The target is a chagasin domain-containing protein of the I42 proteinase inhibitor family, from Flavobacteriaceae; the sequence used may represent one domain of it. The site consists of two stretches of β-strand and loop, engaged here by an antibody Fv.

Target sequence: MLSIGLVTIGCGRPITKNDNGRIIELSEDDVFTIKLKEPVQSEYEWSIVSKNNHIKLTEPIIRNDTDISTEFTFEFKTVGTGEDFLKLVYTNGPFIKDSFELRVIVGTIGRIEANER

Starting Fv: VH: QVQLVQSGAEVKETGESLNISCKVSGNNFDSFWFSWVRQMPGNGLEWMGRIYPLNSKINYRPSFQGHVTISADKSTSTAYLQWRSLKASDTAMYYCARTPLYIVGEDFENGGIFIWGQGTMVTVSS VL: EIVMTQSPLTLPVTPGAPASISCRSSQSLVNVDGITVLDWYLQKPGQSPQLLIYLASNRGSGVPDRFSGSGSGTDFTLKISRVEAEDVGVYYCMQFLKLSDFGQGTRLEIK

Predicted starting complex, target first:
């Protein structure tokens, strides 16, 4: 039984740490962006640790450093119907500082526009 | 409880390929880093590289980059060290070891478990 | 590529006496979180290495309290308060900050 949740993320708005643990519902061939912002830390990086069958990166993970922060950008595209439990970790070798989780449901019923007609 | 059981001793010739294994008993194989360590006869320990099976991230010591391949198979809970073409200087004891994970901001009460395999002796002649 | 230098390379000790092994690194082993990323291992004759001390000063599970580690930055010490016959073997320090490097080893011998 599919659970249809309300997607509060508008078209083109990136997913951030505030969306940790949420469920998003997308159609095939949709794209979405995750942006994770950290204090400047040259030794730590965000990486994908989940096995995903229904989403894939469209380009290499983008790291953007400023004087006060580092931002990691993940660009995904949905591939085929199904469900992925996406998990990212913020690590430096054996040290883990943070994690991010997102349940991604990919359906065939067209685009999910829970907030729109 | 957790054990790292390595494949048996190997006697090989220069130029042959080799794949040695490290099978991990217990849970959460893919959630730990695994290292390979070389000990040449009469010498000390030398770190070769490591793998994080959960996402297949691999780090090599530069001197081993391109000479060996580190891999893992999550379905069998097994880490591998592979040579495409052995050299006589590859004669050594090879250990696998599980590296602890440390959650920053938490006490490290159980972070000191660094479990070693029994070793695999590789002898490369001629 | 952190050079790890141990001293002495051979340490003969009378049973019951204290022992001290030095390890020096070519650069600081303190990571961005303030954690000193240095371990000590013992390899007894004919055996795999075993963990003694992790993160400079924490005893591994089952390690007797006669073993202690100290130091920060680039200078580290492993101490054995009273050496026993079972302590014979080669002691290694190891950094895990940037990839990993072992020291040359210190062979502890009973005399």
């Amino acid at each position: 039984m599919l659970s249809i949740g309300l997607v509060t993320i508008g078209c083109g708005r990136p997913i951030t740490k505030n969306d940790n643990g949420r469920i998003i519902e997308l159609s095939e061939d949709d794209v979405f962006t995750i942006k994770l912002k950290e204090p400047v830390q040259s030794e730590y990086e965000w990486s994908i640790v989940s096995k995903n069958n229904h989403i894939k990166l469209t380009e290499p993970i983008i790291r953007n450093d400023t004087d006060i922060s580092t931002e990691f950008t993940f660009e995904f595209k949905t591939v085929g119907t199904g469900e992925d439990f996406l998990k990212l970790v913020y690590t430096n070798g054996p040290f883990i500082k943070d994690s991010f989780e997102l349940r991604v449901i990919v359906g065939t019923i067209g685009r999910i526009e829970a907030n729109e007609r | 409880q957790v054990q790292l059981v390595q494949s048996g001793a190997e006697v090989k010739e220069t130029g042959e390929s080799l794949n040695i294994s490290c099978k991990v008993s217990g849970n959460n194989f893919d959630s730990f880093w695994f290292s390979w360590v070389r000990q040449m006869p009469g010498n000390g320990l030398e770190w070769m590289g490591r793998i994080y099976p959960l996402n297949s991230k691999i780090n090599y010591r530069p001197s081993f980059q391109g000479h060996v391949t580190i891999s893992a198979d999550k379905s069998t809970s097994t880490a591998y060290l592979q040579w495409r073409s052995l050299k006589a200087s590859d004669t050594a004891m090879y250990y696998c070891a599980r590296t602890p994970l440390y959650i920053v901001g938490e006490d490290f009460e159980n972070g000191g478990i660094f479990i070693w395999g029994q070793g695999t002796m590789v002898t490369v002649s001629s | 590529e952190i050079v790890m230098t141990q001293s002495p390379l051979t340490l003969p000790v009378t049973p019951g006496a204290p022992a001290s092994i030095s390890c020096r690194s070519s650069q600081s082993l303190v990571n961005v979180d303030g954690i000193t990323v240095l371990d000590w291992y013992l390899q007894k004759p004919g055996q795999s290495p075993q963990l003694l001390i992790y993160l400079a000063s924490n005893r591994g599970s089952g390690v007797p309290d006669r073993f202690s580690g100290s130091g920060s930055g680039t200078d580290f010490t492993l101490k054995i308060s009273r050496v026993e016959a079972e302590d014979v073997g080669v002691y290694y320090c190891m950094q895990f900050l940037k990839l990993s490097d072992f020291g040359q080893g210190t062979r502890l011998e009973i005399k």

All structures and binding effects described here are predicted, and none is measured. Binder residues carry the prefix H: (heavy chain) or L: (light chain) and are numbered sequentially along each chain; unprefixed residues belong to the target.

In the starting model, CDR-H3 runs alongside the target segment Pro94 to Lys97, forming backbone hydrogen bonds through H:Tyr102 and H:Val104. The light chain contacts Phe95 and Tyr44, and salt bridges link H:Lys57 to Glu45 and L:Asp33 to Lys97. Each variant is compared with its parent, the best design up to that point.

H:Tyr102Lys counts as a large loss in predicted binding. In the parent, this CDR-H3 tyrosine makes backbone hydrogen bonds with Pro94 and Ile96 and rests against Pro94 and Phe95. The variant cannot be placed reliably on the target. Lysine has the same backbone groups, so the likely cause is the exchange of an aromatic ring for a flexible, charged chain on a nonpolar surface.

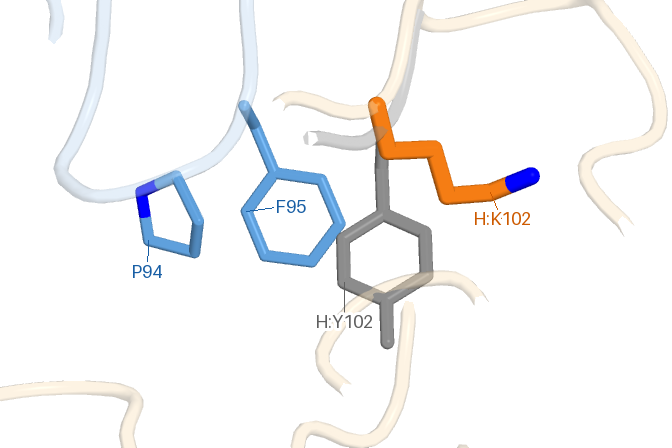
H:Tyr102Lys beside Pro94 and Phe95, with the old side chain in gray, the new one in orange and target residues in blue. Dashes in these pictures mark polar contacts in a single prediction; the text goes by what most predictions agree on, which may be fewer bonds.

L:Asn31Met has essentially no effect on predicted binding. The CDR-L1 asparagine only grazes Phe95, whereas methionine lies against both Tyr44 and Phe95. The added contact brings no evident advantage, and the parent is retained.

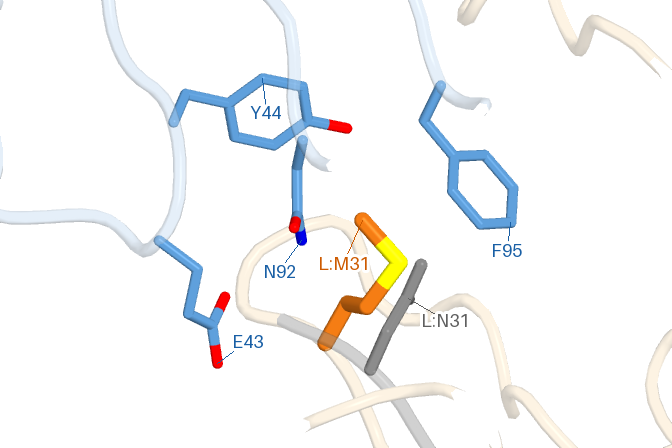
L:Asn31Met with Glu43, Tyr44, Asn92 and Phe95.

L:Asn31His appears detrimental to binding in the model. The asparagine has little contact with Phe95 to lose, yet the variant has no dependable binding geometry. A rigid imidazole may be harder to accommodate here than flexible methionine.

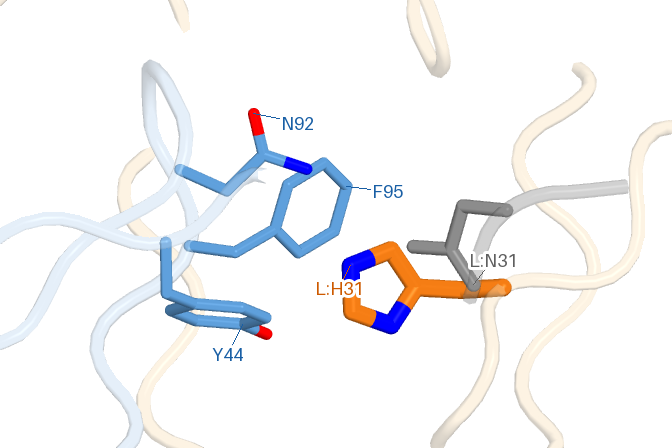
L:Asn31His with Tyr44, Asn92 and Phe95.

When H:Tyr102Leu is modeled, it appears to impair binding. The tyrosine's contacts along Pro94 to Ile96 give way to an uncertain arrangement. Leucine costs less than lysine, which suggests that nonpolar character helps but cannot stand in for the broad aromatic ring.

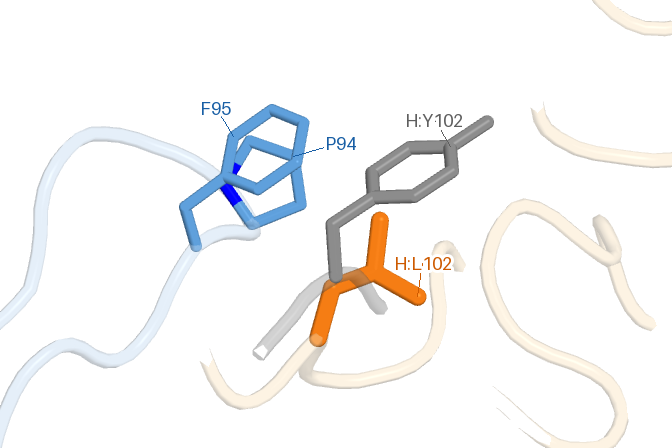
H:Tyr102Leu with Pro94 and Phe95.

H:Tyr102Leu/L:Asp33Leu is predicted to make the Fv bind far worse. In the parent, L:Asp33 of CDR-L1 lies against Tyr44, hydrogen-bonds to it and pairs with Lys97. Leucine can form neither polar interaction, and no reliable complex emerges. The loss exceeds that of H:Tyr102Leu alone, implying that the aspartate makes its own contribution.

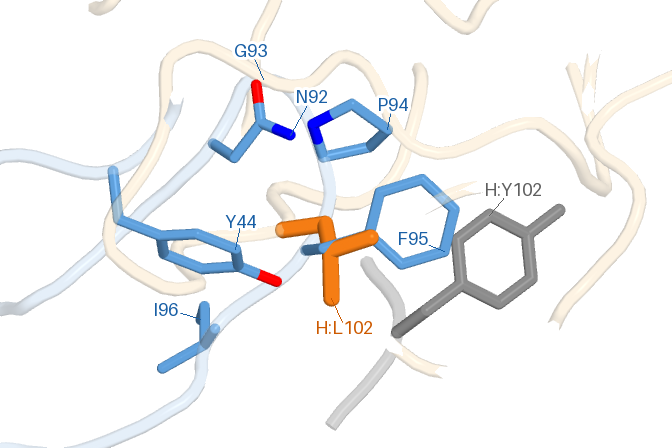
H:Tyr102Leu in the double variant, overlaid on the parent's pose, with Tyr44 and Asn92 to Ile96.

With H:Pro100Tyr/L:Val37Ala, computed target engagement is greatly reduced relative to the parent. H:Pro100 of CDR-H3 originally just brushes Pro94, and L:Val37 of CDR-L1 sits against Phe95; the variant's contacts cannot be assigned. Removing proline may loosen the loop, and alanine may leave a gap beside Phe95, but the two effects cannot be separated.

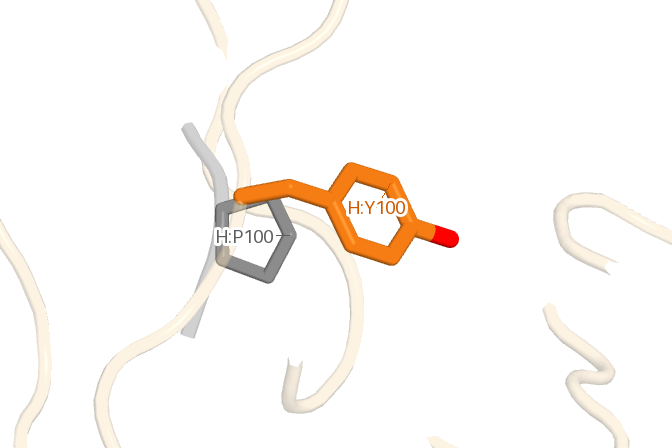
H:Pro100Tyr overlaid on the parent's pose, with no target residue near enough to draw.

H:Leu101Asp rates as a loss for predicted binding. This CDR-H3 leucine covers Pro94 and Ile96, and the aspartate variant has no well-defined placement. A carboxylate would probably give up water on this nonpolar patch without finding a partner.

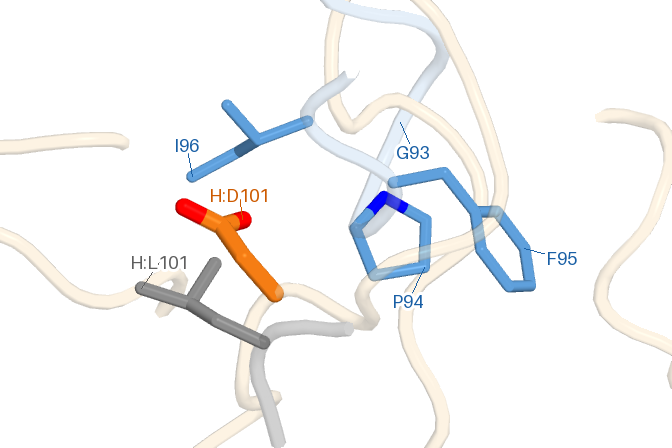
H:Leu101Asp overlaid on the parent's pose, with Gly93, Pro94, Phe95 and Ile96.

H:Ile113Asp improves predicted binding. Neither residue at this CDR-H3 position makes persistent contact with the target, so the contacts do not explain the gain. An indirect effect on loop conformation is possible. This variant becomes the parent.

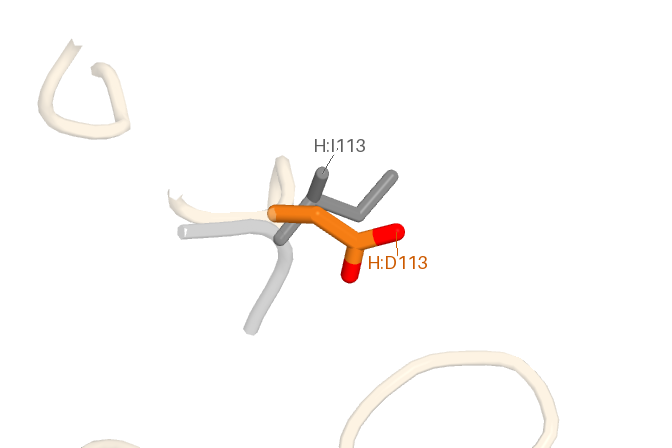
H:Ile113Asp, with no target residue close enough to show.

H:Tyr102Val appears strongly detrimental to modeled binding. The parent's backbone pairing and its packing against Pro94 and Phe95 again give way to an unresolved pose. Short, β-branched valine presumably covers even less of this surface than leucine, consistent with a preference for a large, flat side chain.

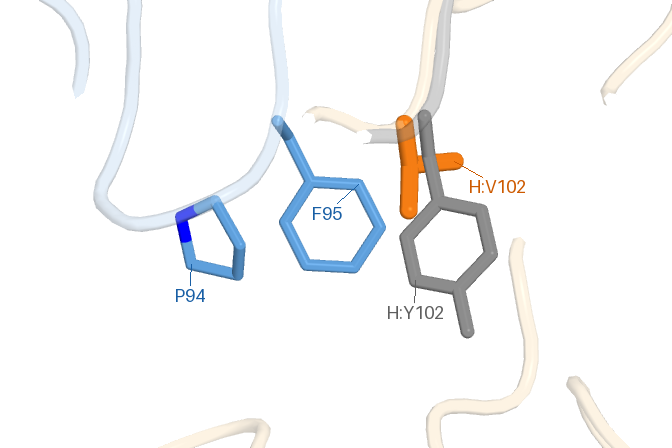
H:Tyr102Val with Pro94 and Phe95.

Modeling of L:Asn31Leu indicates severely impaired binding. The parent's asparagine only skims Phe95, and the variant cannot be positioned with confidence. Hydrophobicity alone is an unlikely cause, since methionine is tolerated. The position may accept a small polar residue or a pliable chain more readily than a ring or a branched nonpolar group.

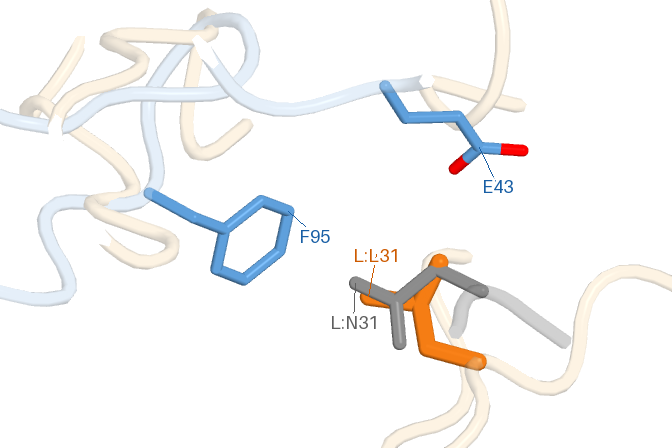
L:Asn31Leu overlaid on the parent's pose, with Glu43 and Phe95.

H:Ser31Asp/H:Phe114His is expected to make the Fv bind better. The positions lie in CDR-H1 and CDR-H3, respectively, and neither holds a steady target contact before or after substitution. Elsewhere, H:Asn55 gains a hydrogen bond to Ser47, and H:Leu101 recovers the contact with Pro94 seen in the starting model. The benefit therefore seems indirect and cannot be assigned to either substitution alone. Both are carried forward.

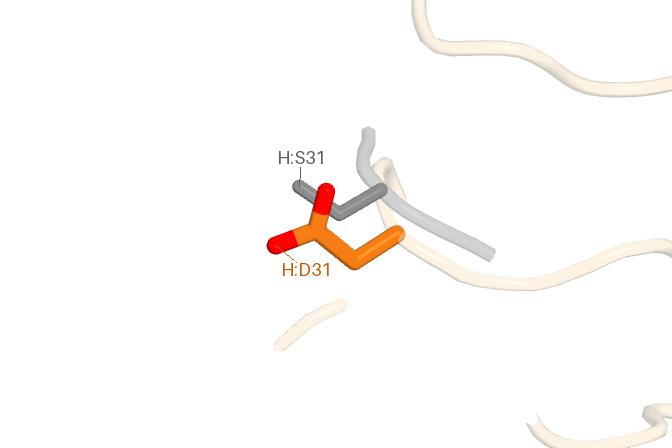
H:Ser31Asp, with no target residue within drawing distance.

For H:Ile103Tyr/L:Val32Arg, predicted target engagement is comparable to that of the parent. In CDR-H3, tyrosine turns a marginal contact with Ile96 into close packing. In CDR-L1, arginine gives up the valine's contact with Tyr44 and only brushes Ser42 and Glu43. A gain and a loss may cancel, or both may be unimportant; neither substitution is kept.

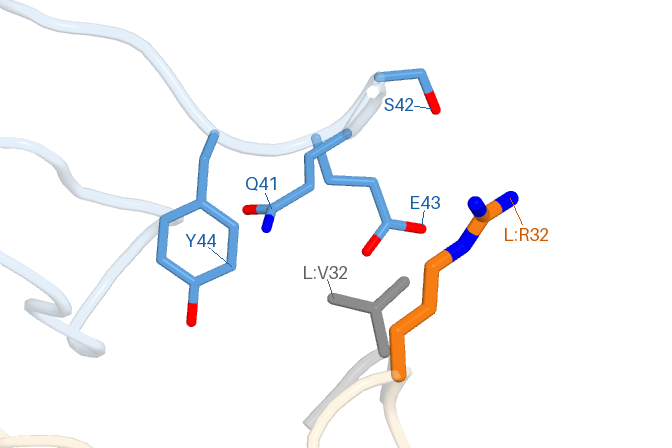
L:Val32Arg with Gln41, Ser42, Glu43 and Tyr44.

H:Leu54Met leaves computed binding about the same. Both side chains rest on Val49 from CDR-H2, suggesting that either medium-sized nonpolar residue serves. Meanwhile, Ile96 gains contact with H:Ile103 and loses it with H:Leu101. The parent is unchanged.

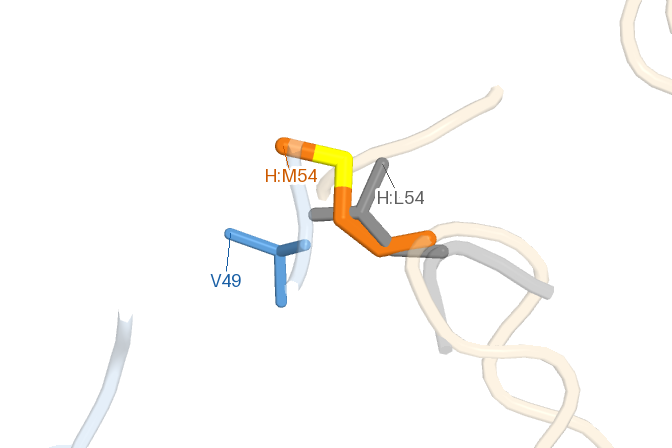
H:Leu54Met with Val49.

H:Trp33Ser appears highly beneficial to predicted binding. The CDR-H1 tryptophan hydrogen-bonds to the Gly93 backbone and lies against Gly93 and Pro94, whereas serine makes no lasting target contact. In CDR-H2, however, H:Tyr52 now settles onto Gly93 and Pro94, and H:Asn55 gains a hydrogen bond to Thr91. The bulky indole may have been holding CDR-H2 back from this loop, at a cost greater than the value of its own contacts. This variant becomes the parent.

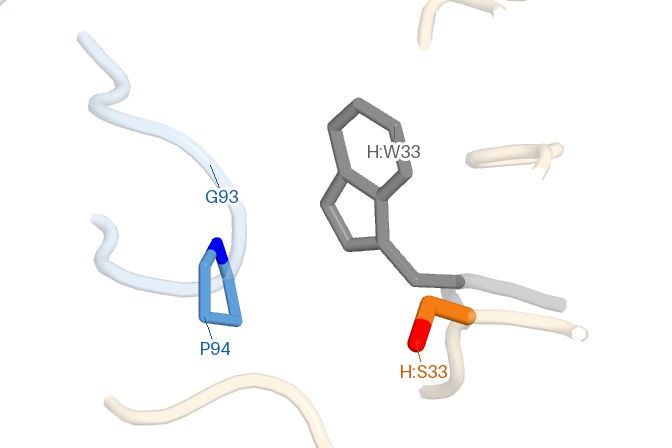
H:Trp33Ser with Gly93 and Pro94.

H:Phe34Tyr, when modeled, appears to leave binding unaffected. This CDR-H1 residue has no stable contact with the target, with or without the added hydroxyl, and the substitution is not adopted.

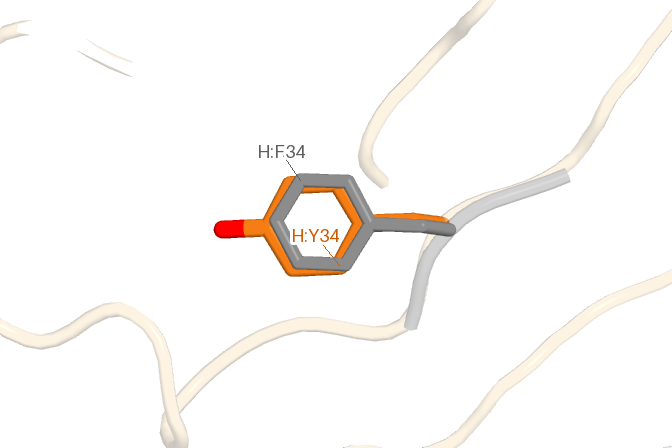
H:Phe34Tyr, with no target residue near enough to appear.

L:Phe96Glu is predicted to make the Fv bind much as the parent does. The CDR-L3 phenylalanine leans on Pro94 and Phe95, while glutamate scarcely reaches Pro94. The contact of H:Tyr52 with Pro94 and the hydrogen bond from H:Asn55 to Thr91 also disappear. The contacts do not explain why these losses are tolerated, and the parent is retained.

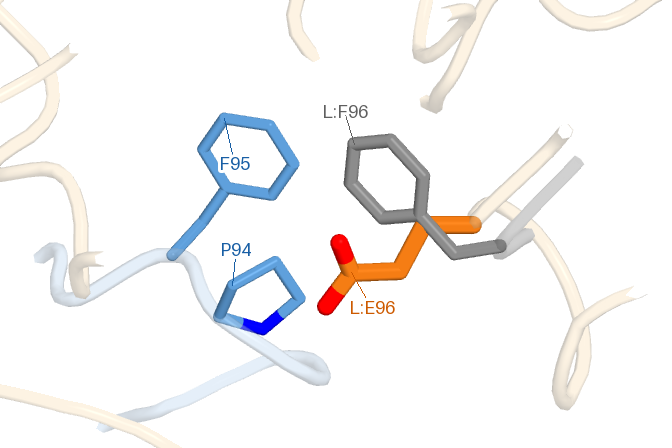
L:Phe96Glu with Pro94 and Phe95.

The best design overall is H:Ser31Asp/H:Trp33Ser/H:Ile113Asp/H:Phe114His, with the light chain unchanged. It is predicted to bind far better than the starting Fv, and its interface is modeled with confidence.

Final Fv: VH: QVQLVQSGAEVKETGESLNISCKVSGNNFDDFSFSWVRQMPGNGLEWMGRIYPLNSKINYRPSFQGHVTISADKSTSTAYLQWRSLKASDTAMYYCARTPLYIVGEDFENGGDHIWGQGTMVTVSS VL: EIVMTQSPLTLPVTPGAPASISCRSSQSLVNVDGITVLDWYLQKPGQSPQLLIYLASNRGSGVPDRFSGSGSGTDFTLKISRVEAEDVGVYYCMQFLKLSDFGQGTRLEIK

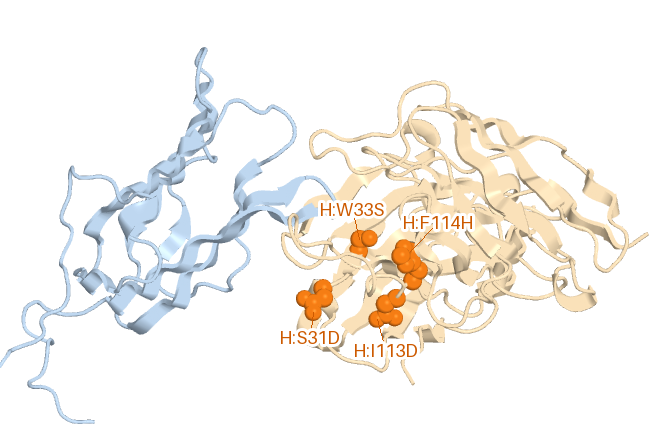
The final complex, with the target in pale blue, the binder in pale orange and side chains that differ from the start as orange spheres.

The predictions favor a binder that pairs its backbone with Pro94 and Ile96, through H:Tyr102 and H:Val104, and surrounds that segment with nonpolar side chains. Tyrosine is preferred at H:102 over lysine, leucine and valine, and leucine at H:101 over aspartate. L:Ile35 and L:Val37 add cover for Phe95, and leucine or methionine at H:54 suits Val49. Polar partners surround this core: L:Asp33 with Tyr44 and Lys97, H:Asn55 with Ser47 and Thr91, H:Lys57 with Glu45, and L:Lys98 with Glu43. Of these, only L:Asp33 is probed by substitution, and only in a double variant.

The models also favor a small residue, serine, at H:33, which seems to let H:Tyr52 reach Gly93 and Pro94. Outside the direct contacts, they favor aspartate at H:113 and the combination of H:Asp31 with H:His114. They argue against removing the ring at H:102, placing an acid at H:101, introducing histidine or leucine at L:31 or leucine at L:33, and combining H:Pro100Tyr with L:Val37Ala. Extra packing at the rim of the site does not by itself raise predicted binding.